# Designing a minibinder against a FimD/PapC C-terminal domain

The target is a FimD/PapC C-terminal domain-containing protein from Enterobacterales, named for the ushers that assemble bacterial pili.

Target sequence: MELTSTTVIPTKGAIVLADFKARKGARVLVNLSYNGKPLPFGSQVEISQDGQVISSGIVANDGEVFLNGVPASSQLQAKWGNSATEQCQATLNADLSLEKIQFLQLDCR

Starting binder, 92 residues: QKIFRFFSFFGFYFFLEFERDENGKGRLFMREFEEGAIFEIELDDGELYANYYYSEDYDYPDDLDDEDIEIIFNYMKKLAKNFYEYFKKEFQ

Predicted complex (target, then binder):
Amino acid sequence: MELTSTTVIPTKGAIVLADFKARKGARVLVNLSYNGKPLPFGSQVEISQDGQVISSGIVANDGEVFLNGVPASSQLQAKWGNSATEQCQATLNADLSLEKIQFLQLDCR
Amino acid sequence: QKIFRFFSFFGFYFFLEFERDENGKGRLFMREFEEGAIFEIELDDGELYANYYYSEDYDYPDDLDDEDIEIIFNYMKKLAKNFYEYFKKEFQ
């Protein structure tokens, strides 16, 4: 047993697009919880608006994820496995300043 | 063994490498760019080495102050430690 699979943590093949312009929207450090517990490390987070993914990130310890380009209204999806019980969603509606990093705590269901 | 990943946090290229030396000691290197800043984080057998600097050739809006940079830097260090422990366990 020496299989060395490397696909467990990374965002599912997220490829960095050559977009060097600052994205419009807020910079947000979000603490995500599911059933009262922080999301596990490595959880993939996507922010979408009008059905289009506009930001993404990877959860660090304590359910913490940094997201850039977050609008005042959007949908958040998080996934940490392949089963239906290893994912959750949240609706994001908040007044977010564009001048400083914003901090949020969200219940993800 | 080496593991390479490219992914985006801020619309930048993000480089991640993990390897083991001949004695089985793990080393992780993580590098990413955010708004002209280059973050370089290394764990060498659990010892953290981290630094950041601005790229002189990168024409990028400088709208992050030092406090915000430090907040991002601390998040990146946390993430790197998490990757290190995960890869170390996964490739024992």

The site spans strands and loops. It includes the target's nonpolar L29, F41, I58, A60, F66, I101 and F103, along with its basic R27 and K100. Every structure and binding verdict here is computed, and none is measured. Each round changes the template, the best design so far, and is judged against it.

## The binder's loops near target R27

Problem 1. Where does E35Q belong: stronger binder, weaker binder or no change?

Solution. Essentially no change is predicted, and the template stays. The binder's loop residue E35 forms a salt bridge with target R27, whereas glutamine hydrogen-bonds to target R27 and N68. Those neutral bonds may compensate for the lost charge pair.

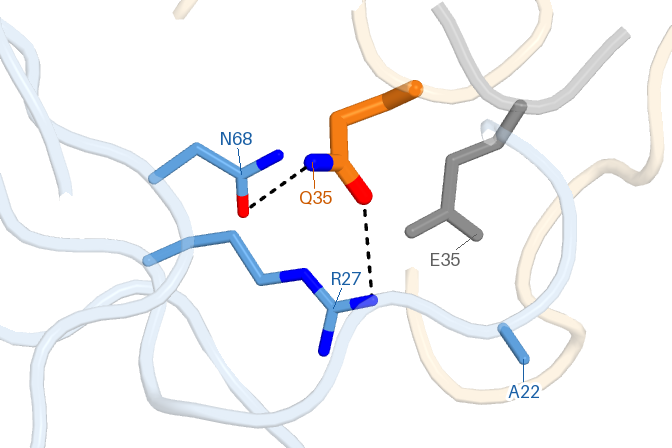
E35Q near target A22, R27 and N68, with the old side chain gray, the new one orange and the target's residues blue. In every panel, a dashed line is a polar contact in that particular model; some don't hold up in repeat predictions, and the text doesn't count them.

Problem 2. Does L64I favour or disfavour binding?

Solution. It is predicted to favour binding, and I64 enters the template. Both side chains rest against target R27 from a binder loop, so that contact alone does not explain the gain. The binder also settles differently, perhaps because isoleucine branches closer to the backbone.

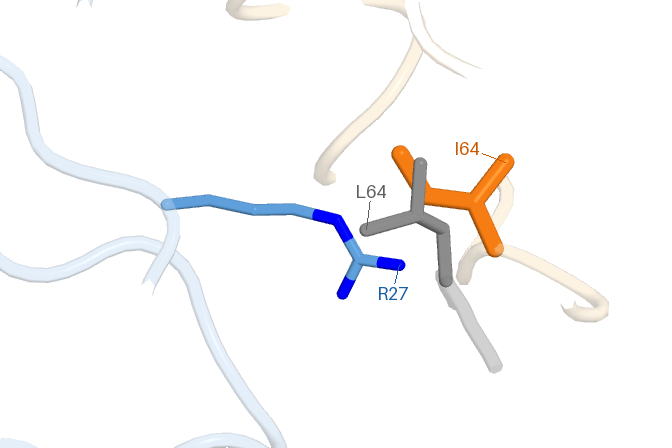
L64I beside target R27.

## The first strand and the central helix

Problem 3. Is R5G/F9W worth making?

Solution. Probably not; binding is predicted to fall sharply. In the binder's first strand, R5 makes a backbone hydrogen bond with target T6, which glycine does not retain. Binder F9 lies against target S56 and G57, while tryptophan meets target F66 and N68 in a shifted complex. A floppier strand or the larger ring could be responsible.

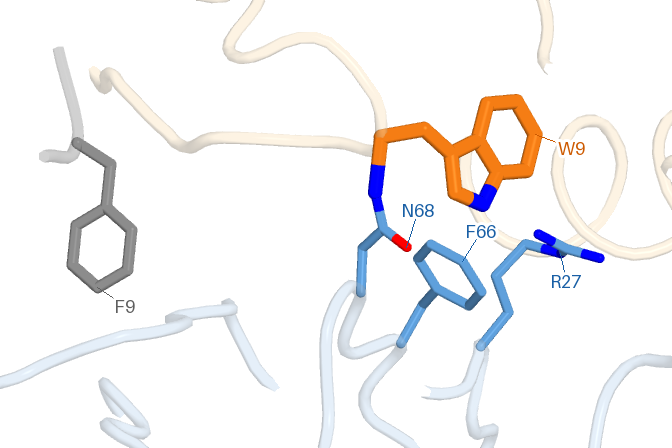
F9W near target R27, F66 and N68, with the old binder overlaid on the new pose.

Problem 4. Is the interaction likely to be reinforced by K2H?

Solution. No, the prediction has it undermined. Neither residue holds a lasting target contact at the binder's N-terminus. The effect may be indirect, since the binder moves and its E34 loses target F66 and N68.

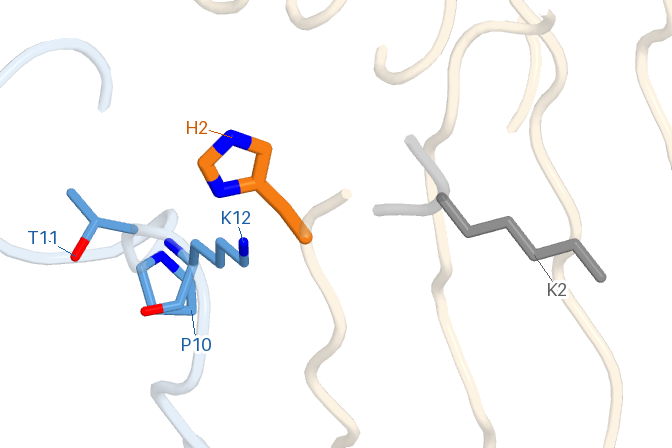
K2H near target P10, T11 and K12, with the old binder overlaid on the new pose.

Problem 5. Does F4H give a stronger binder, a weaker one or no change?

Solution. No real change is expected, so F4 stays. This first-strand residue only grazes target S5 and T6, and histidine finds no regular partner. There seems to be little here to lose.

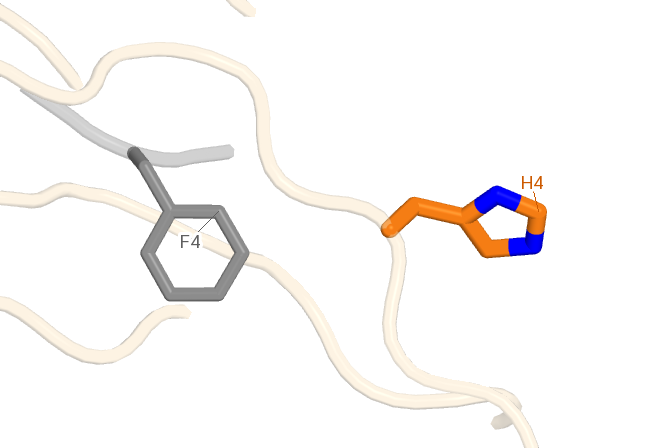
F4H, with the old binder overlaid on the new pose and no target residue close enough to draw.

Problem 6. What does F7I/Y75K do for binding?

Solution. It strongly disfavours predicted binding. In the template, binder F7 pairs its backbone with target V8. Y75, on the binder's helix, nestles among target L29, E64, V65 and F66 and hydrogen-bonds to the backbone of target I58. The variant cannot be placed reliably, so its contacts are unknown. Lysine seems ill suited to that largely nonpolar patch, though F7I may contribute.

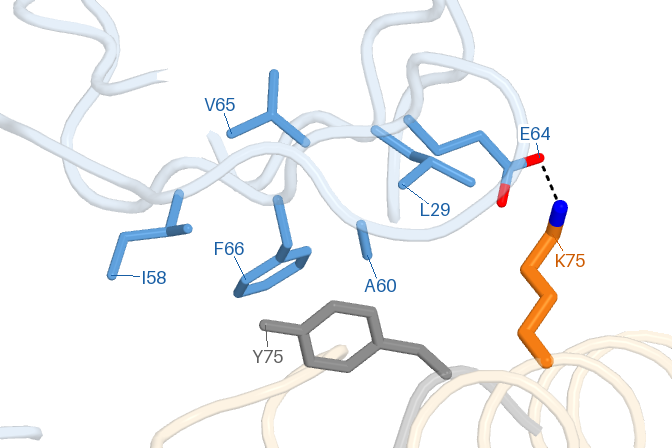
Y75K among target L29, I58, A60, E64, V65 and F66.

Problem 7. Would S8E be worthwhile?

Solution. Probably not; weaker binding is predicted. Binder S8, in the first strand, just brushes target P10, while glutamate forms a salt bridge with target R23. But the binder shifts, its F14 leaving target I58 and its E34 leaving target F66 and N68. The new pair apparently fails to repay those losses.

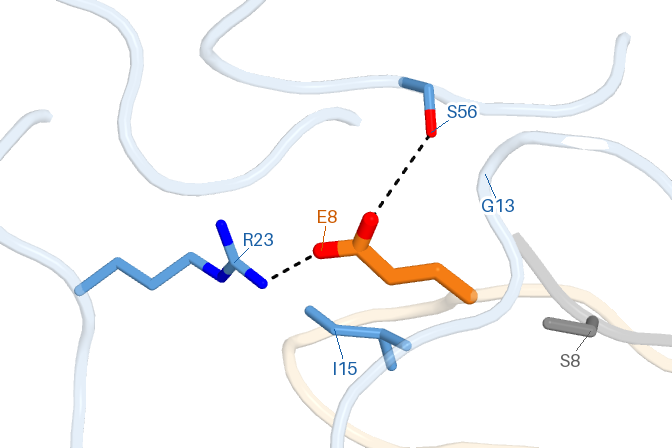
S8E near target G13, I15, R23 and S56, with the old binder overlaid on the new pose.

Problem 8. Should we expect Q1M to reinforce the interaction?

Solution. No, it is expected to weaken it. The binder's terminal Q1 touches target L3, and methionine, although more hydrophobic, does not hold that contact. Binder N82 also loses its hydrogen bond to the backbone of target N61, which may add to the cost.

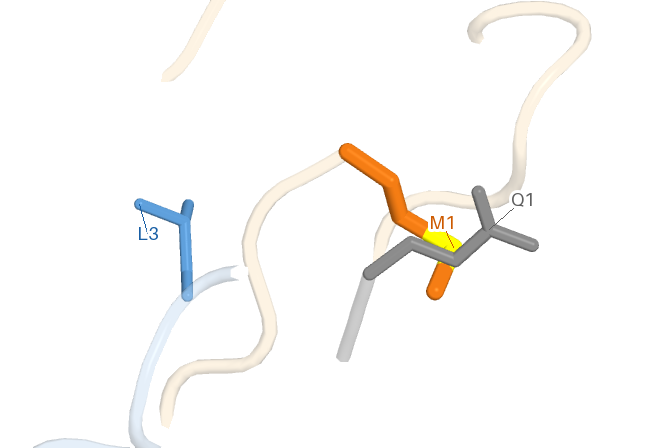
Q1M beside target L3.

## The surroundings of target R27 and N68

Problem 9. How would you classify E35D/D63Y: stronger, weaker or unchanged?

Solution. Stronger, by prediction, and both changes join the template. The shorter acid at binder position 35 keeps the salt bridge to target R27 and the hydrogen bond to target N68, despite sitting near the like charge of target D19. Binder loop position 63 only skims target R27, before and after. Elsewhere, binder F7 and F87 gain contact with target T6 and L3, respectively. Neither change can be credited alone.

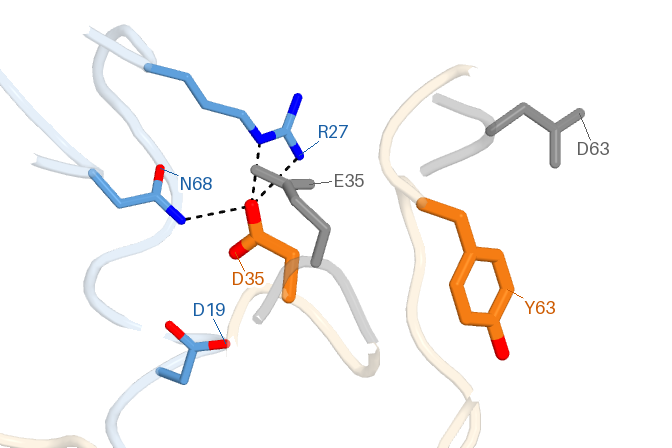
E35D/D63Y with target D19, R27 and N68.

Problem 10. Is D35F/Y86H favourable or unfavourable for binding?

Solution. Very unfavourable, according to the prediction. Phenylalanine cannot supply binder D35's polar bonds to target R27 and N68, and it finds no stable substitute. On the helix, binder Y86 touches target M1 and F41, while histidine keeps only F41. The lost polar bonds are a plausible cause, but the smaller ring could matter too.

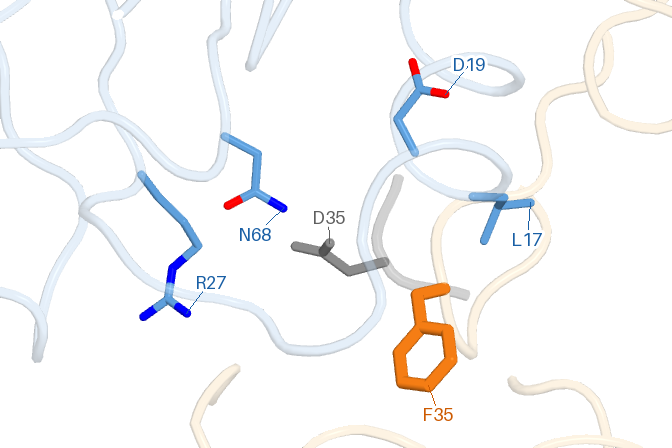
D35F near target L17, D19, R27 and N68.

## The helix along target A60 and N61

Problem 11. Is F10T/K78I a worthwhile pair?

Solution. Probably, yes. A gain in binding is predicted, and this becomes the template. Threonine gives up binder F10's strand contact with target S56. On the helix, isoleucine keeps K78's contact with target A60 and N61, but drops its hydrogen bond to the N61 backbone and its salt bridges to target D62 and E64. Exposed salt bridges often earn little, because water competes for both charges.

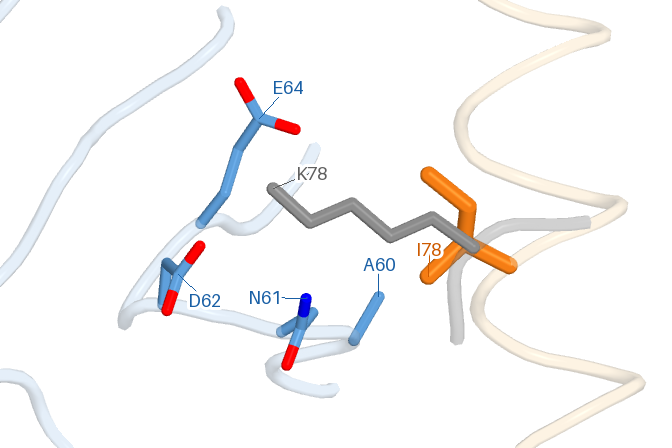
K78I beside target A60, N61, D62 and E64.

Problem 12. Is I78K, with T10 retained, likely to reinforce the interaction?

Solution. No, predicted binding drops. Lysine restores the polar bonds to target N61, D62 and E64, but the binder shifts and its Y13, E32 and E34 lose target K21. This isolates a preference for isoleucine at position 78, perhaps because a compact nonpolar group seats the binder better overall.

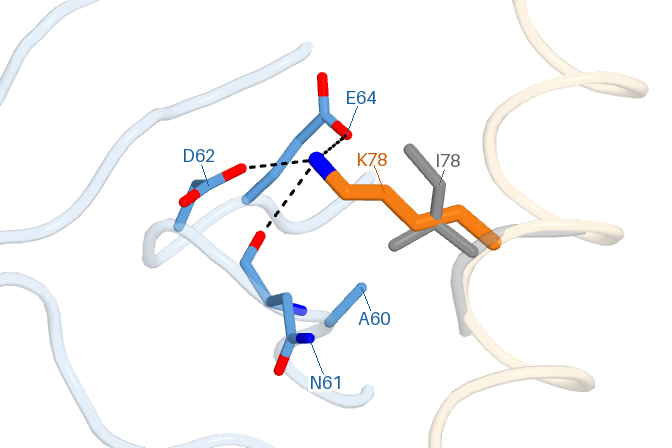
I78K beside target A60, N61, D62 and E64.

Problem 13. Which bin takes Y75F/F91L: stronger, weaker or no change?

Solution. A much weaker binder is predicted. Phenylalanine at binder position 75 still meets target L29, A60, V65 and F66, and adds target E64, but has no hydroxyl for the backbone of target I58. Position 91, at the helix end, has no persistent target contact either way. The hydroxyl is the natural suspect, though this pair cannot establish that.

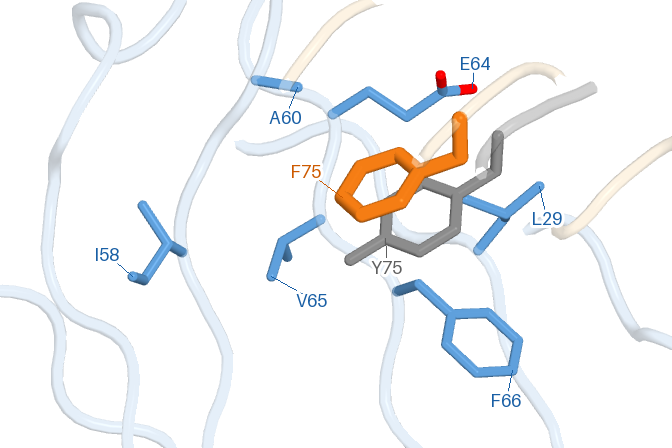
Y75F among target L29, I58, A60, E64, V65 and F66.

## The helix near target F41

Problem 14. Does F83V/Y86R help or hinder binding?

Solution. It is predicted to hinder it greatly. Binder F83 reaches target P10, F41 and I58, and binder Y86 covers target P10 and F41. Valine and arginine each keep only F41. Giving up both rings probably leaves this nonpolar surface poorly covered.

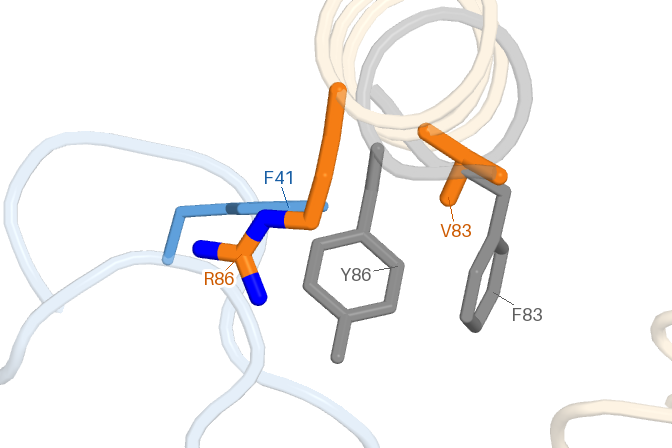
F83V/Y86R beside target F41, with the old binder overlaid on the new pose.

Problem 15. What about F83Y/Y86I: is it worth it?

Solution. Probably not; a steep fall in binding is predicted. The binder adopts a different placement, where both new residues touch only target F41. An aromatic ring at 83 is therefore not sufficient. Its added hydroxyl may fit poorly, or the ring at 86 may be needed.

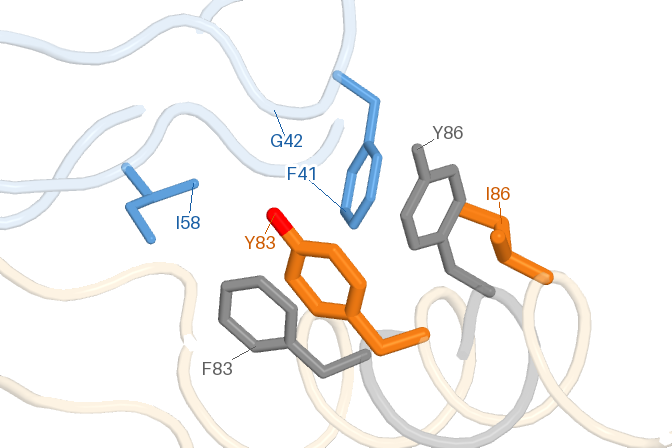
F83Y/Y86I near target F41, G42 and I58, with the old binder overlaid on the new pose.

## The helix across target I101 and F66

Problem 16. Will Y13F/I71A reinforce the interaction?

Solution. No, it is expected to undermine it badly. The binder's loop residue Y13 lies against target D19 and K21, whereas phenylalanine ends up by target N68. On the helix, binder I71 presses against target I101 and F103, which alanine scarcely reaches. Binder E32 and E34 also lose their salt bridges to target K21. Either change could drive the decline.

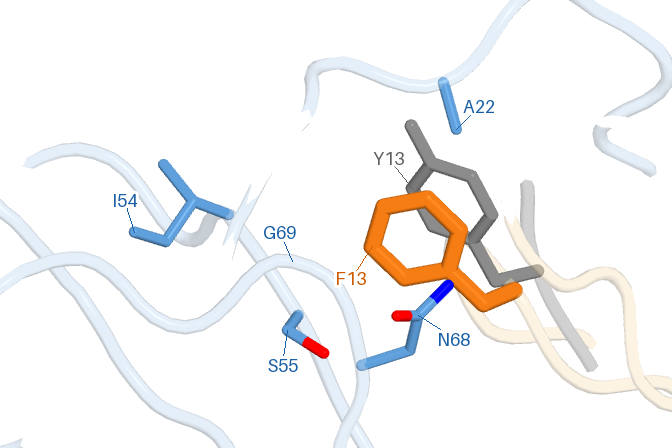
Y13F near target A22, I54, S55, N68 and G69, with the old binder overlaid on the new pose.

Problem 17. Is F6L/I72K stronger, weaker or unchanged?

Solution. Weaker, as modelled. Binder position 6, in the first strand, keeps no regular hold on the target with either residue. Binder I72 spans target F66 and I101, while lysine retains only F66. A charge between nonpolar partners is a likely liability, although F6L is not tested separately.

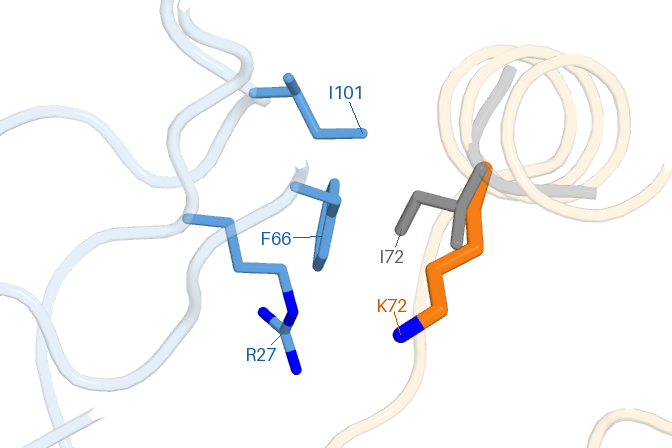
I72K near target R27, F66 and I101.

Problem 18. Does Y75F alone favour or disfavour binding?

Solution. It heavily disfavours predicted binding, so round 13's loss does not require F91L. The ring again keeps its nonpolar neighbours but loses the hydrogen bond to the backbone of target I58. Binder E32 and E34 also part from target K21. The hydroxyl plausibly fixes the helix in position, with effects across the interface.

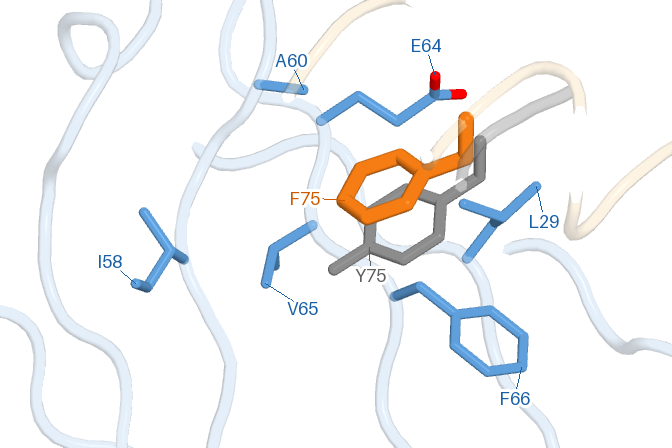
Y75F alone among target L29, I58, A60, E64, V65 and F66.

## What this target wants from a binder

The best design is the template from round 11, carrying F10T/E35D/D63Y/L64I/K78I. Its interface is modelled with confidence, and its predicted binding is far better than the starting binder's.

Final sequence: QKIFRFFSFTGFYFFLEFERDENGKGRLFMREFEDGAIFEIELDDGELYANYYYSEDYDYPDYIDDEDIEIIFNYMKILAKNFYEYFKKEFQ

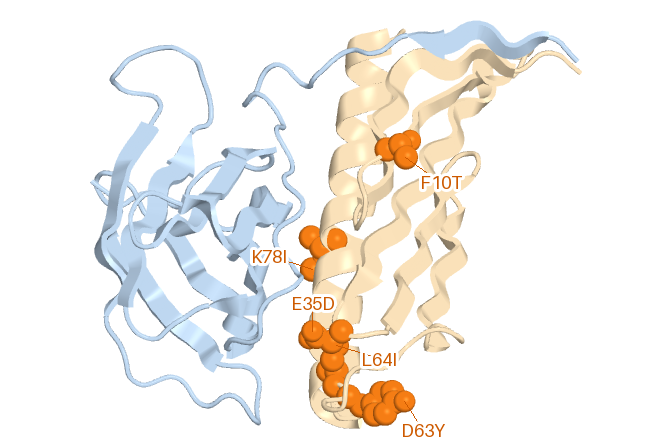
The whole final complex, with the target pale blue, the binder pale orange and side chains that differ from the start as orange spheres.

The predictions favour a helix with a largely nonpolar face. Binder I71 and I72 cover the target's I101, F103 and F66, while binder L79, F83 and Y86 gather around target F41. Between them, position 75 wants tyrosine, with its ring against nonpolar residues and its hydroxyl available to the backbone of target I58. Isoleucine is preferred over lysine at 78, and over leucine at loop position 64.

Around that core, the modelled binder offers acids to the target's basic residues: E32 and E34 to K21, D35 to R27, D62 to K24, and D65, E67 and D68 to K100. Of these positions only 35 is varied, and it appears to suit a polar side chain that reaches target R27 and N68.

Above all, the predictions argue against removing the Y75 hydroxyl. Paired changes also caution against shrinking I71, placing a charge at 72 or 75, or replacing F83 and Y86 together. Avoid judging a change by a new salt bridge alone, since S8E and I78K both add charge pairs and both lower predicted binding.